The target is the archaeal sulfurtransferase TusA: MEKLDVRGKVCPLPLFYAKRKISEMEPGEELEVITDDQTAKETIPKWSKIHDQEVVSIEDEDDFIRIRIRKRK

The starting antibody Fv, with heavy (HC) and light (LC) chains each numbered sequentially, is: VH: EVQLQESGAELVRPGTSVKMSCKAAGYTFTSYDMGWVKQRPGHGLEWIGDIYPGTGSTNYNEKFKGKATLTADTSSSTAYMQLSSLTSEDSALYYCAREDEYPTDAYDYWGQGTLVTVSA VL: DIVMTQSPASLSASVGETVTITCRASENIYFMLTWYQQKQGKSPQLLVYNANFLDEGVPSRFSGSGSGTQFSLKINSLQPEDFGSYYCQHGKDLPFTFGTGTKLEIK

Computed backbone of the complex, before any changes:
């Protein structure tokens, strides 16, 4: 399980860092992204699906969003 | 050096099909999406669709569903596009282009284009 | 589909001038905008990605800016090799539509 905390970052940085982390991972590994940017809640899952990654879950917490992605390719 | 070499010009009749190729070199073919783009004078660039050769997964612009079929042959590192039921509207220059997911998330290398002319 | 509209459609300028080309999206595309340059008779080439990052080897006289629905490409001190057509493209949703294009011609 890889983890990426991008709270305090705003568009485009959360997605940019998520892409970078995913590029360093092996297929089958999971990434947990923590963000407080509502734009990232839409853009990270959308980008992941378009690029054939699996969006495992999107969980709203009180002050942040937890997004889990499994690298498929 | 990344290179995309497209097949030669085609002169074809209406109602027929044509299949063009895009041979990739200088990178791992199965690890990058390959996009296809149409260009006609006065119409700019139109996105047709893409294929991920590693899995064969495709996305199509709805405008080109039923018109274009994207395939890939991993053993020859070659992507293909077939256009069916050709009309004069299909006369155009067709590019293949490699998408780099990181850092650019854009088409960073393009083929030279395949000219298709549909003539009665 | 997201409609990408460029202006101006064509532009004449002299070497050494500064020009700005704009691209408008019909809905919010965040930062997901790419600029391509196409010289006469050649394939498009990547110029700017993610709205404001220059591709490797692109001269610093090029700059991209904007977010949301309004984007610009600025070319400072035009050089002879900068003349040609420029296209934007969004990467937000399928289909990944291109802009209408801007042709930059030498005066």

All structures and effects described here come from computational predictions, not measurements.

LC Phe31 rests against the target's Cys11, Pro12 and Leu15. With LC Phe31Lys, does the binder become less sticky? Yes, it is predicted to be less sticky. The model cannot place this design reliably, but a charged lysine is probably a poor substitute for a ring on such a nonpolar patch. The starting design remains the parent, meaning the best so far and the basis for the next mutation.

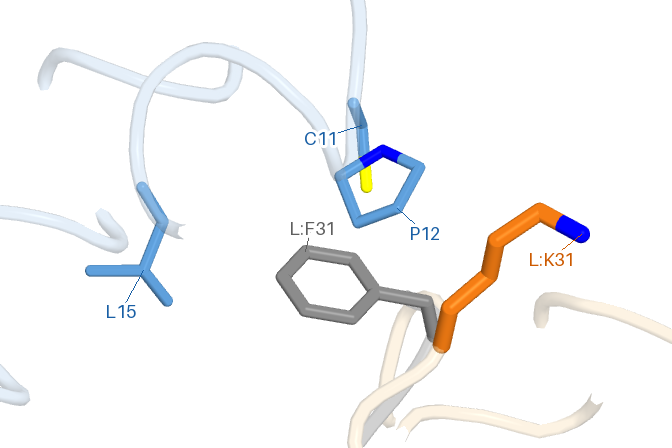
LC Phe31Lys is shown by target Cys11, Pro12 and Leu15, with the old side chain gray, the new one orange and target residues blue. Here and below, any dashes link polar atoms that lie close in one sampled model; a bond that most other predictions lack is treated as absent in the text.

HC Asp33 forms a salt bridge with target Lys73 while lying near the like charge of target Asp52. Would swapping in HC Asp33Glu be an upgrade for binding? No, a predicted downgrade, so the parent stays. The new pose is uncertain. Since the charge is unchanged, the extra length may be what suits this spot poorly.

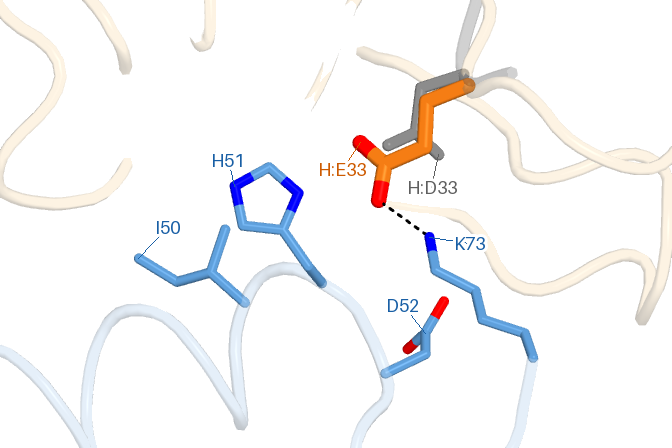
HC Asp33Glu is shown with target Ile50, His51, Asp52 and Lys73.

LC Asp93 lies against target Lys46 and pairs with its charge. What happens to binding in the LC Asp93Ser design? It is predicted to go down, and the mutation is dropped. No dependable pose emerges, though a neutral serine cannot make the salt bridge, which may explain the loss.

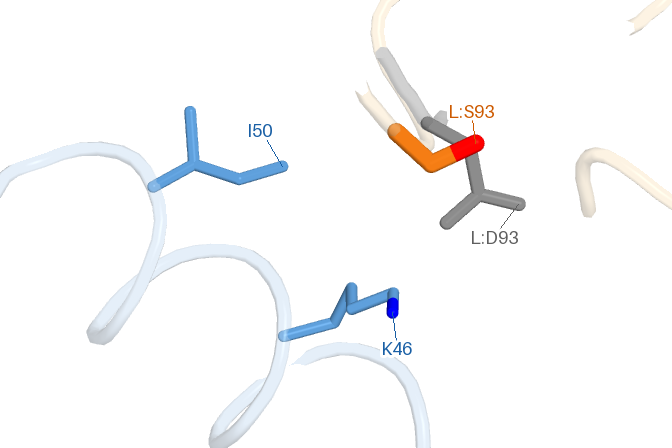
LC Asp93Ser is shown with target Lys46 and Ile50.

LC Tyr30 covers target Thr39, Glu42 and Thr43, and hydrogen-bonds to that glutamate. Does LC Tyr30Ser make the binder less sticky? Yes, much less in the prediction, and it is discarded. The structure is too uncertain to read. Serine keeps a hydroxyl but presumably lacks the reach and broad surface of the ring.

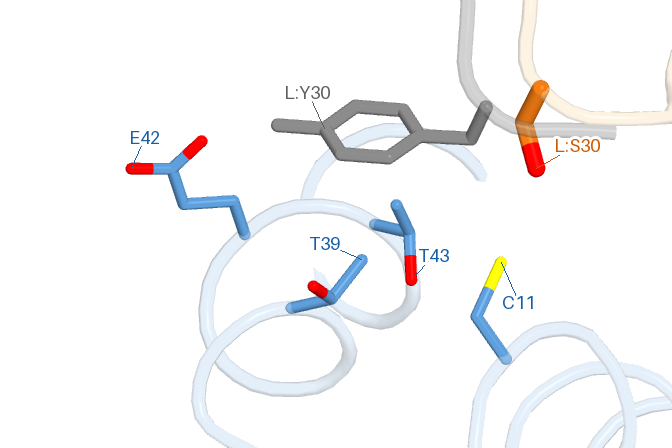
LC Tyr30Ser is shown with target Cys11, Thr39, Glu42 and Thr43.

HC Tyr102 leans on the target's Phe16, Lys19 and Arg20. Suppose someone swaps in HC Tyr102His: is that an upgrade? No, the model calls it a downgrade, leaving the parent in place. The complex is not confidently placed, but a smaller, more polar ring plausibly covers these long side chains less well.

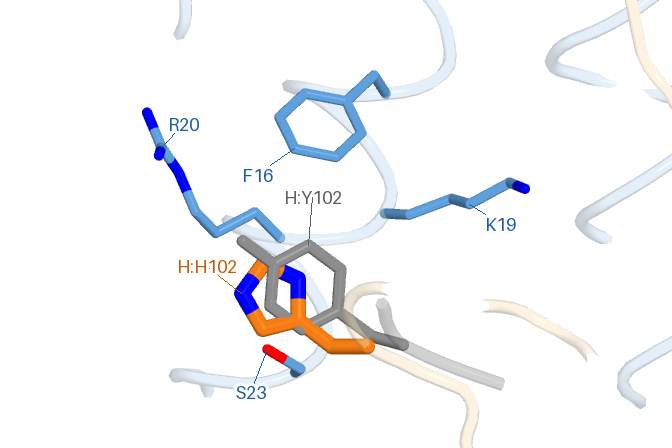
HC Tyr102His is shown with target Phe16, Lys19, Arg20 and Ser23.

HC Ser57 makes a hydrogen bond to target Asp52. What becomes of binding with HC Ser57Asn? It is expected to stay put, and serine is kept. The asparagine only grazes the aspartate, which suggests that the original hydrogen bond contributes little.

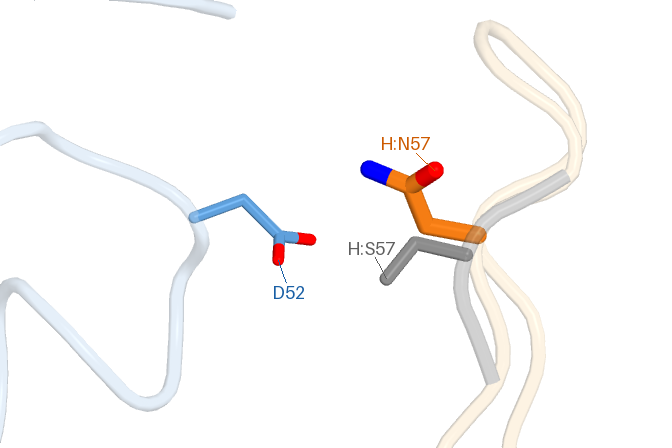
HC Ser57Asn is shown with target Asp52.

LC Lys92 just brushes target Glu42, Lys46 and Ile50. Is the LC Lys92Trp design less sticky? No, it is predicted to be far stickier, and it becomes the parent. The tryptophan lies against target Glu42, Thr43 and Lys46, probably burying surface that the lysine left open while removing a positive charge near Lys46.

Other contacts shift too. HC Pro103 meets target Phe16, and the backbones of HC Glu101 and HC Pro103 hydrogen-bond to target Lys19. The hydrogen bonds from HC Ser57 to target Asp52 and from LC Tyr30 to target Glu42 disappear.

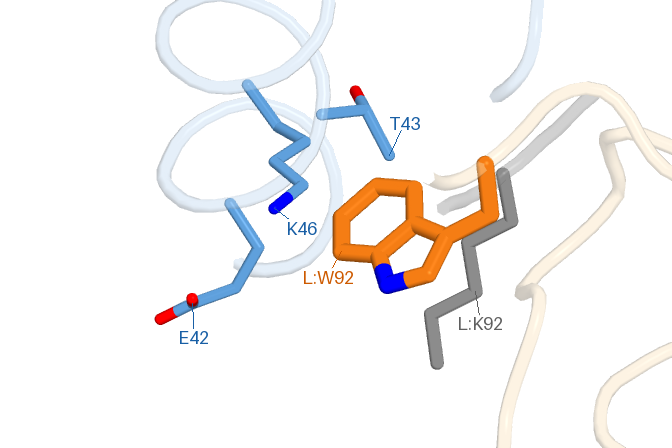
LC Lys92Trp is shown with target Glu42, Thr43 and Lys46.

HC Tyr32 has no consistent contact with the target. Would HC Tyr32Phe be an upgrade? No, it is a computed downgrade and is not kept. The phenylalanine makes no lasting contact either, so the contacts do not explain the result.

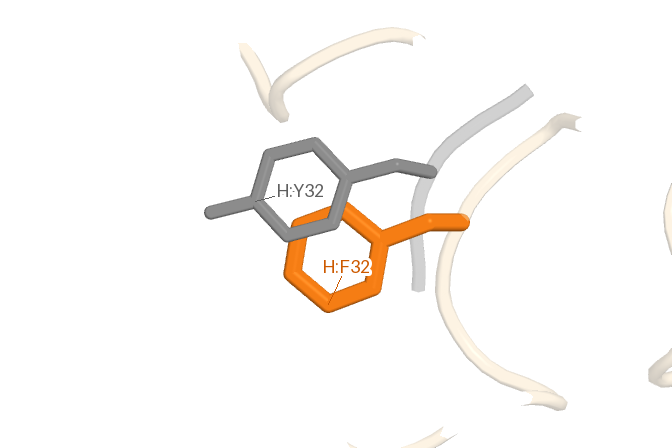
HC Tyr32Phe is shown, with no target residue near enough to draw.

In the new parent, LC Asp93 still touches target Lys46 and forms its salt bridge. What happens to binding with LC Asp93Trp? Predicted binding falls sharply, so aspartate stays. The ring still touches the lysine, but the salt bridge is gone, and neighboring LC Leu94 loses target Ile50. Together with the serine result, this suggests that the position needs its negative charge.

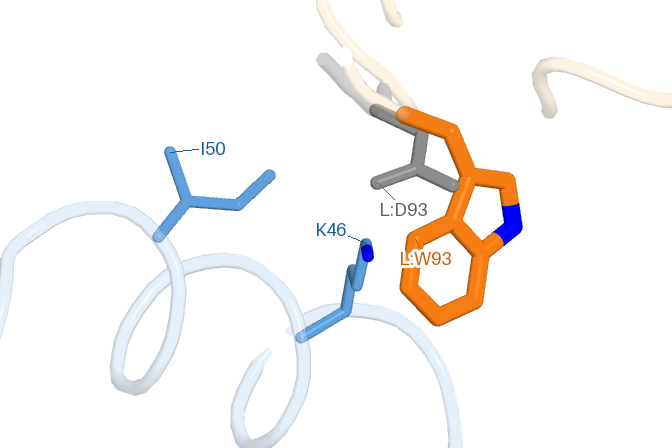
LC Asp93Trp is shown with target Lys46 and Ile50.

LC Tyr30 now sits over target Thr39, Glu42 and Thr43 without a hydrogen bond. Does LC Tyr30Gln leave the binder less sticky? Yes, according to the model, and the parent stands. Glutamine hydrogen-bonds to target Glu42 and touches Thr43, but gives up Thr39. Target Phe16 gains LC Asn50 and LC Phe53 as neighbors and loses HC Pro103. As with serine, a polar group seems unable to replace the ring's coverage.

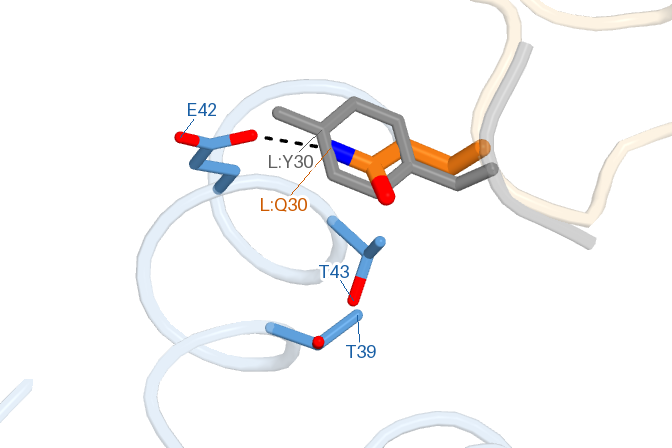
LC Tyr30Gln is shown with target Thr39, Glu42 and Thr43.

HC Glu101 nestles against target Trp47 and His51, forms a salt bridge with Lys73, and hydrogen-bonds through its backbone to Lys19. Suppose it is replaced in HC Glu101Met: is that an upgrade? Yes, a predicted upgrade, and this design is the new parent. Methionine keeps the contacts with both target rings but neither polar interaction, and LC Phe31 slips off target Thr43. A flexible nonpolar chain probably suits these rings better than a carboxylate, which is costly to take out of water.

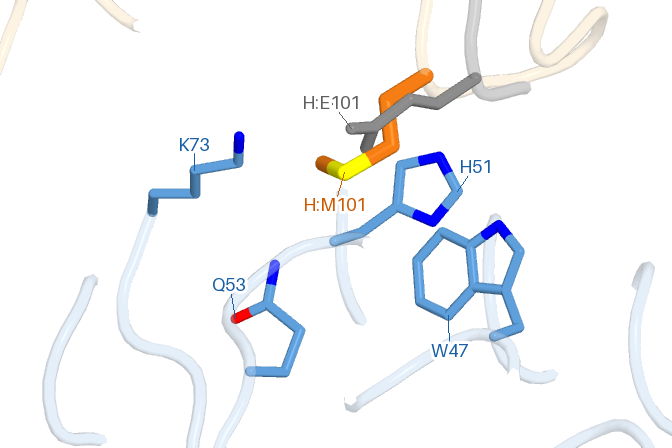
HC Glu101Met is shown with target Trp47, His51, Gln53 and Lys73.

LC Asn50 makes only glancing contact with target Lys19. What does LC Asn50Gly do to binding? In the model it stays about level, so asparagine is retained. Glycine has no regular contact with the target, and HC Asp105 no longer presses against target Trp47. The asparagine side chain apparently adds little in this parent.

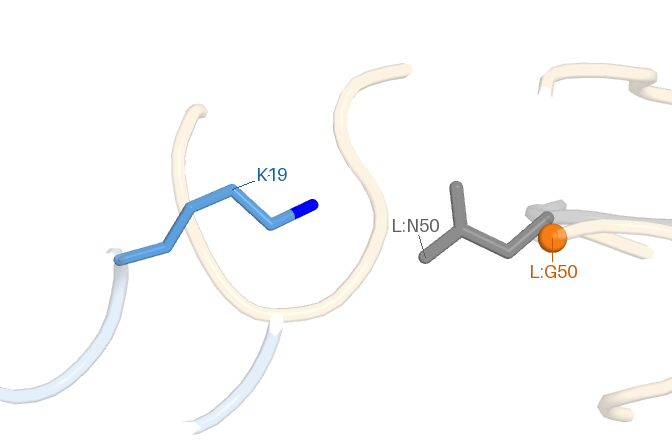
LC Asn50Gly is shown with target Lys19.

HC Tyr52 lies along target Lys73. With HC Tyr52Trp, does the binder become less sticky? No, it is predicted to be about equally sticky, and the parent is unchanged. Tryptophan lies along the same lysine, which HC Met101 now also reaches, and LC Phe31 regains target Thr43. Either ring seems able to cover the lysine, with no evident reward for extra size.

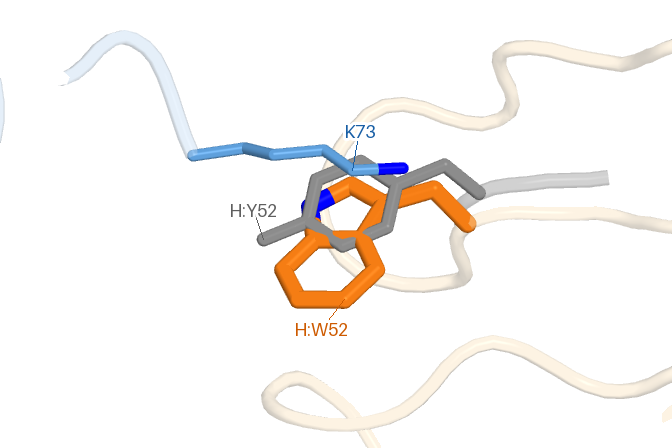
HC Tyr52Trp is shown with target Lys73.

Would HC Tyr52Asp, replacing the same ring beside target Lys73, be an upgrade? No, it is a modelled downgrade and is set aside. The aspartate forms a salt bridge with the lysine, and LC Phe31 again reaches target Thr43, but the new charge lies close to the target's own Asp52. Repulsion and the loss of the ring probably outweigh the new ion pair.

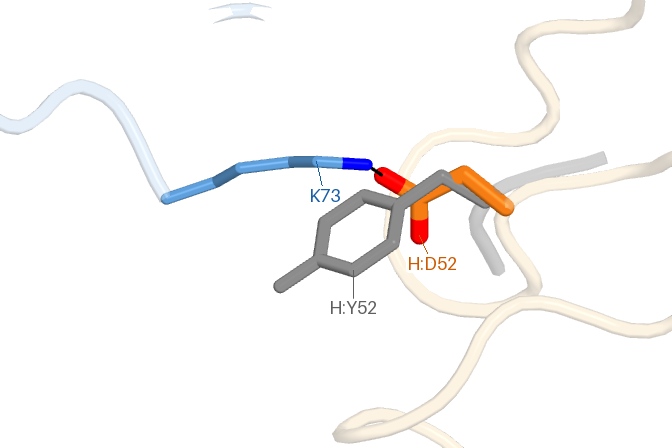
HC Tyr52Asp is shown with target Lys73.

HC Asp105 forms a salt bridge with target Lys19, hydrogen-bonds to Trp47 and His51, and rests against Trp47. What happens to binding in the HC Asp105Leu design? It is predicted to drop steeply, and the mutation is rejected. Leucine finds no stable contact, HC Met101 loses target Trp47, and HC Tyr102 no longer rests on target Lys19. New hydrogen bonds from HC Ser57 to target Asp52 and from the HC Tyr102 backbone to target Lys19 do not compensate. The carboxylate likely anchors this loop in a way that leucine cannot.

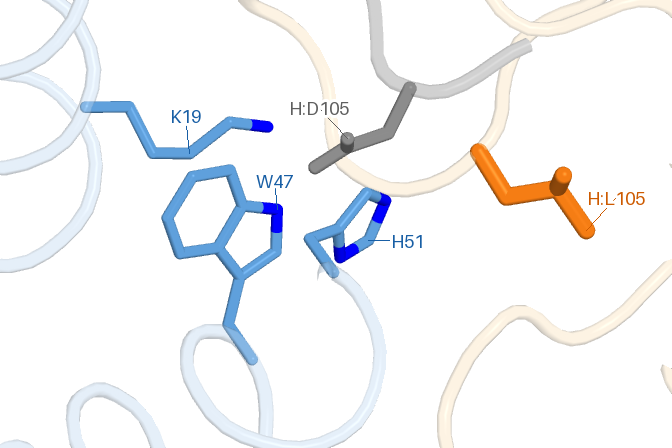
HC Asp105Leu is shown with target Lys19, Trp47 and His51.

HC Asp105Gly removes that same side chain from target Lys19, Trp47 and His51 altogether. Is the binder less sticky? Yes, far less by prediction, so the parent holds. Glycine makes no sustained contact, HC Met101 again loses target Trp47, and HC Tyr102 leaves target Lys19 and Arg20. HC Thr55, HC Ser57 and HC Glu99 gain contacts with target Lys73, Asp52 and His51, respectively. Since both a bulky and a tiny replacement fare badly, the missing polar network is a likelier cause than size.

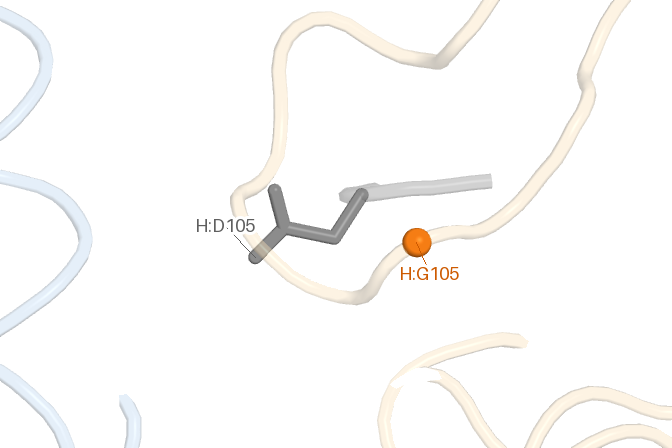
HC Asp105Gly is shown with the old binder overlaid on the new pose and no target residue near enough to draw.

HC Pro103 only skims target Phe16 and Lys19. Is swapping in HC Pro103Asp an upgrade? Yes, a computed upgrade, and it takes over as the parent. The new residue hydrogen-bonds to target Lys19 through its backbone. HC Met101 gains a backbone hydrogen bond to target Trp47 and contact with Lys73, while HC Tyr102 trades target Phe16 and Arg20 for Ile22. HC Asp105 lies less snugly against target Trp47. Removing proline may let the loop settle better, and a negative charge may suit the nearby lysine, although no new salt bridge appears.

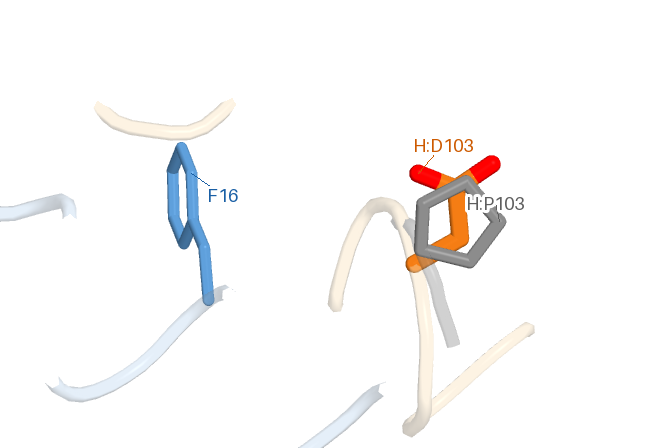
HC Pro103Asp is shown with target Phe16.

LC Trp92 lies across target Thr43 and Lys46. What happens to binding with LC Trp92Asp? It is expected to go down, so tryptophan stays. The aspartate touches target Lys46 and forms a salt bridge with it, but LC Asp93 loses its own hold on that lysine. Contact with target Thr43 also goes, LC Phe53 leaves target Pro12, and LC Phe31 gains target Phe16. The design seems merely to relocate a salt bridge at the cost of a large ring, which fits tryptophan outperforming both charged residues here.

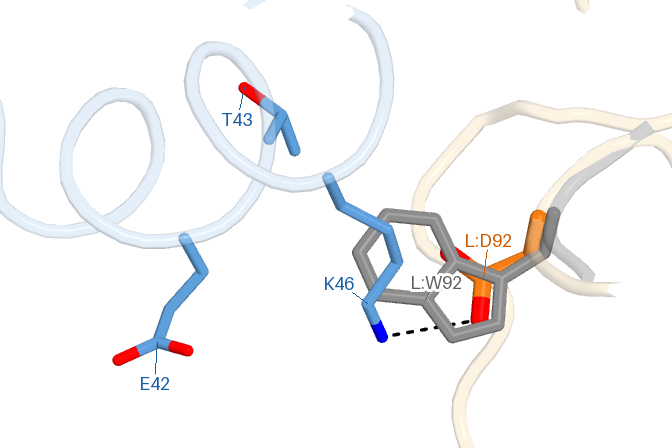
LC Trp92Asp is shown with target Glu42, Thr43 and Lys46.

The best design combines HC Glu101Met/Pro103Asp with LC Lys92Trp. It has a confidently modelled interface and is predicted to bind far better than the start: VH: EVQLQESGAELVRPGTSVKMSCKAAGYTFTSYDMGWVKQRPGHGLEWIGDIYPGTGSTNYNEKFKGKATLTADTSSSTAYMQLSSLTSEDSALYYCAREDMYDTDAYDYWGQGTLVTVSA VL: DIVMTQSPASLSASVGETVTITCRASENIYFMLTWYQQKQGKSPQLLVYNANFLDEGVPSRFSGSGSGTQFSLKINSLQPEDFGSYYCQHGWDLPFTFGTGTKLEIK

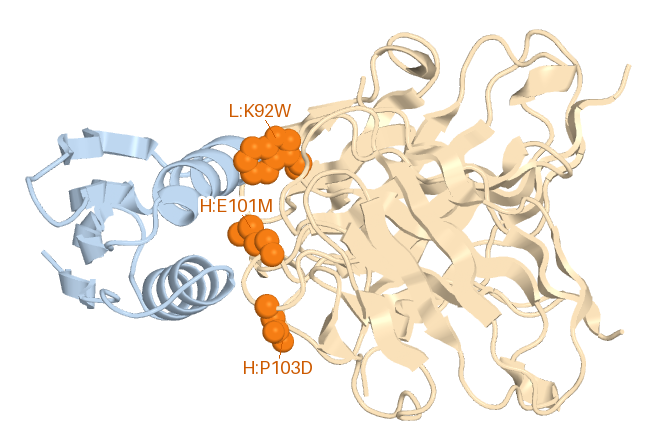
The final complex is shown with the target pale blue, the binder pale orange and the side chains that differ from the start as orange spheres.

Against this target, the predictions favor broad rings over the helical surface: LC Tyr30 and LC Trp92 around target Thr39, Glu42, Thr43 and Lys46, LC Phe31 on target Cys11, Pro12 and Leu15, and HC Tyr102 beside target Lys19 and Ile22. They also favor tyrosine or tryptophan at HC 52 along target Lys73, nonpolar methionine at HC 101 against target Trp47 and His51, and aspartate over proline at HC 103.

Aspartates are favored where they already meet the target's lysines: HC Asp105 with Lys19 and nearby Trp47, LC Asp93 with Lys46, and HC Asp33 with Lys73. HC 57 and LC 50 tolerate the mutations tried, while HC 32 prefers tyrosine to phenylalanine for no visible reason.

The predictions argue against neutralizing HC Asp105 or LC Asp93, lengthening HC Asp33, and exchanging a well-seated ring for a smaller polar or charged side chain. Even a new salt bridge may not repay that exchange, particularly when it crowds target Asp52 or displaces an existing pair.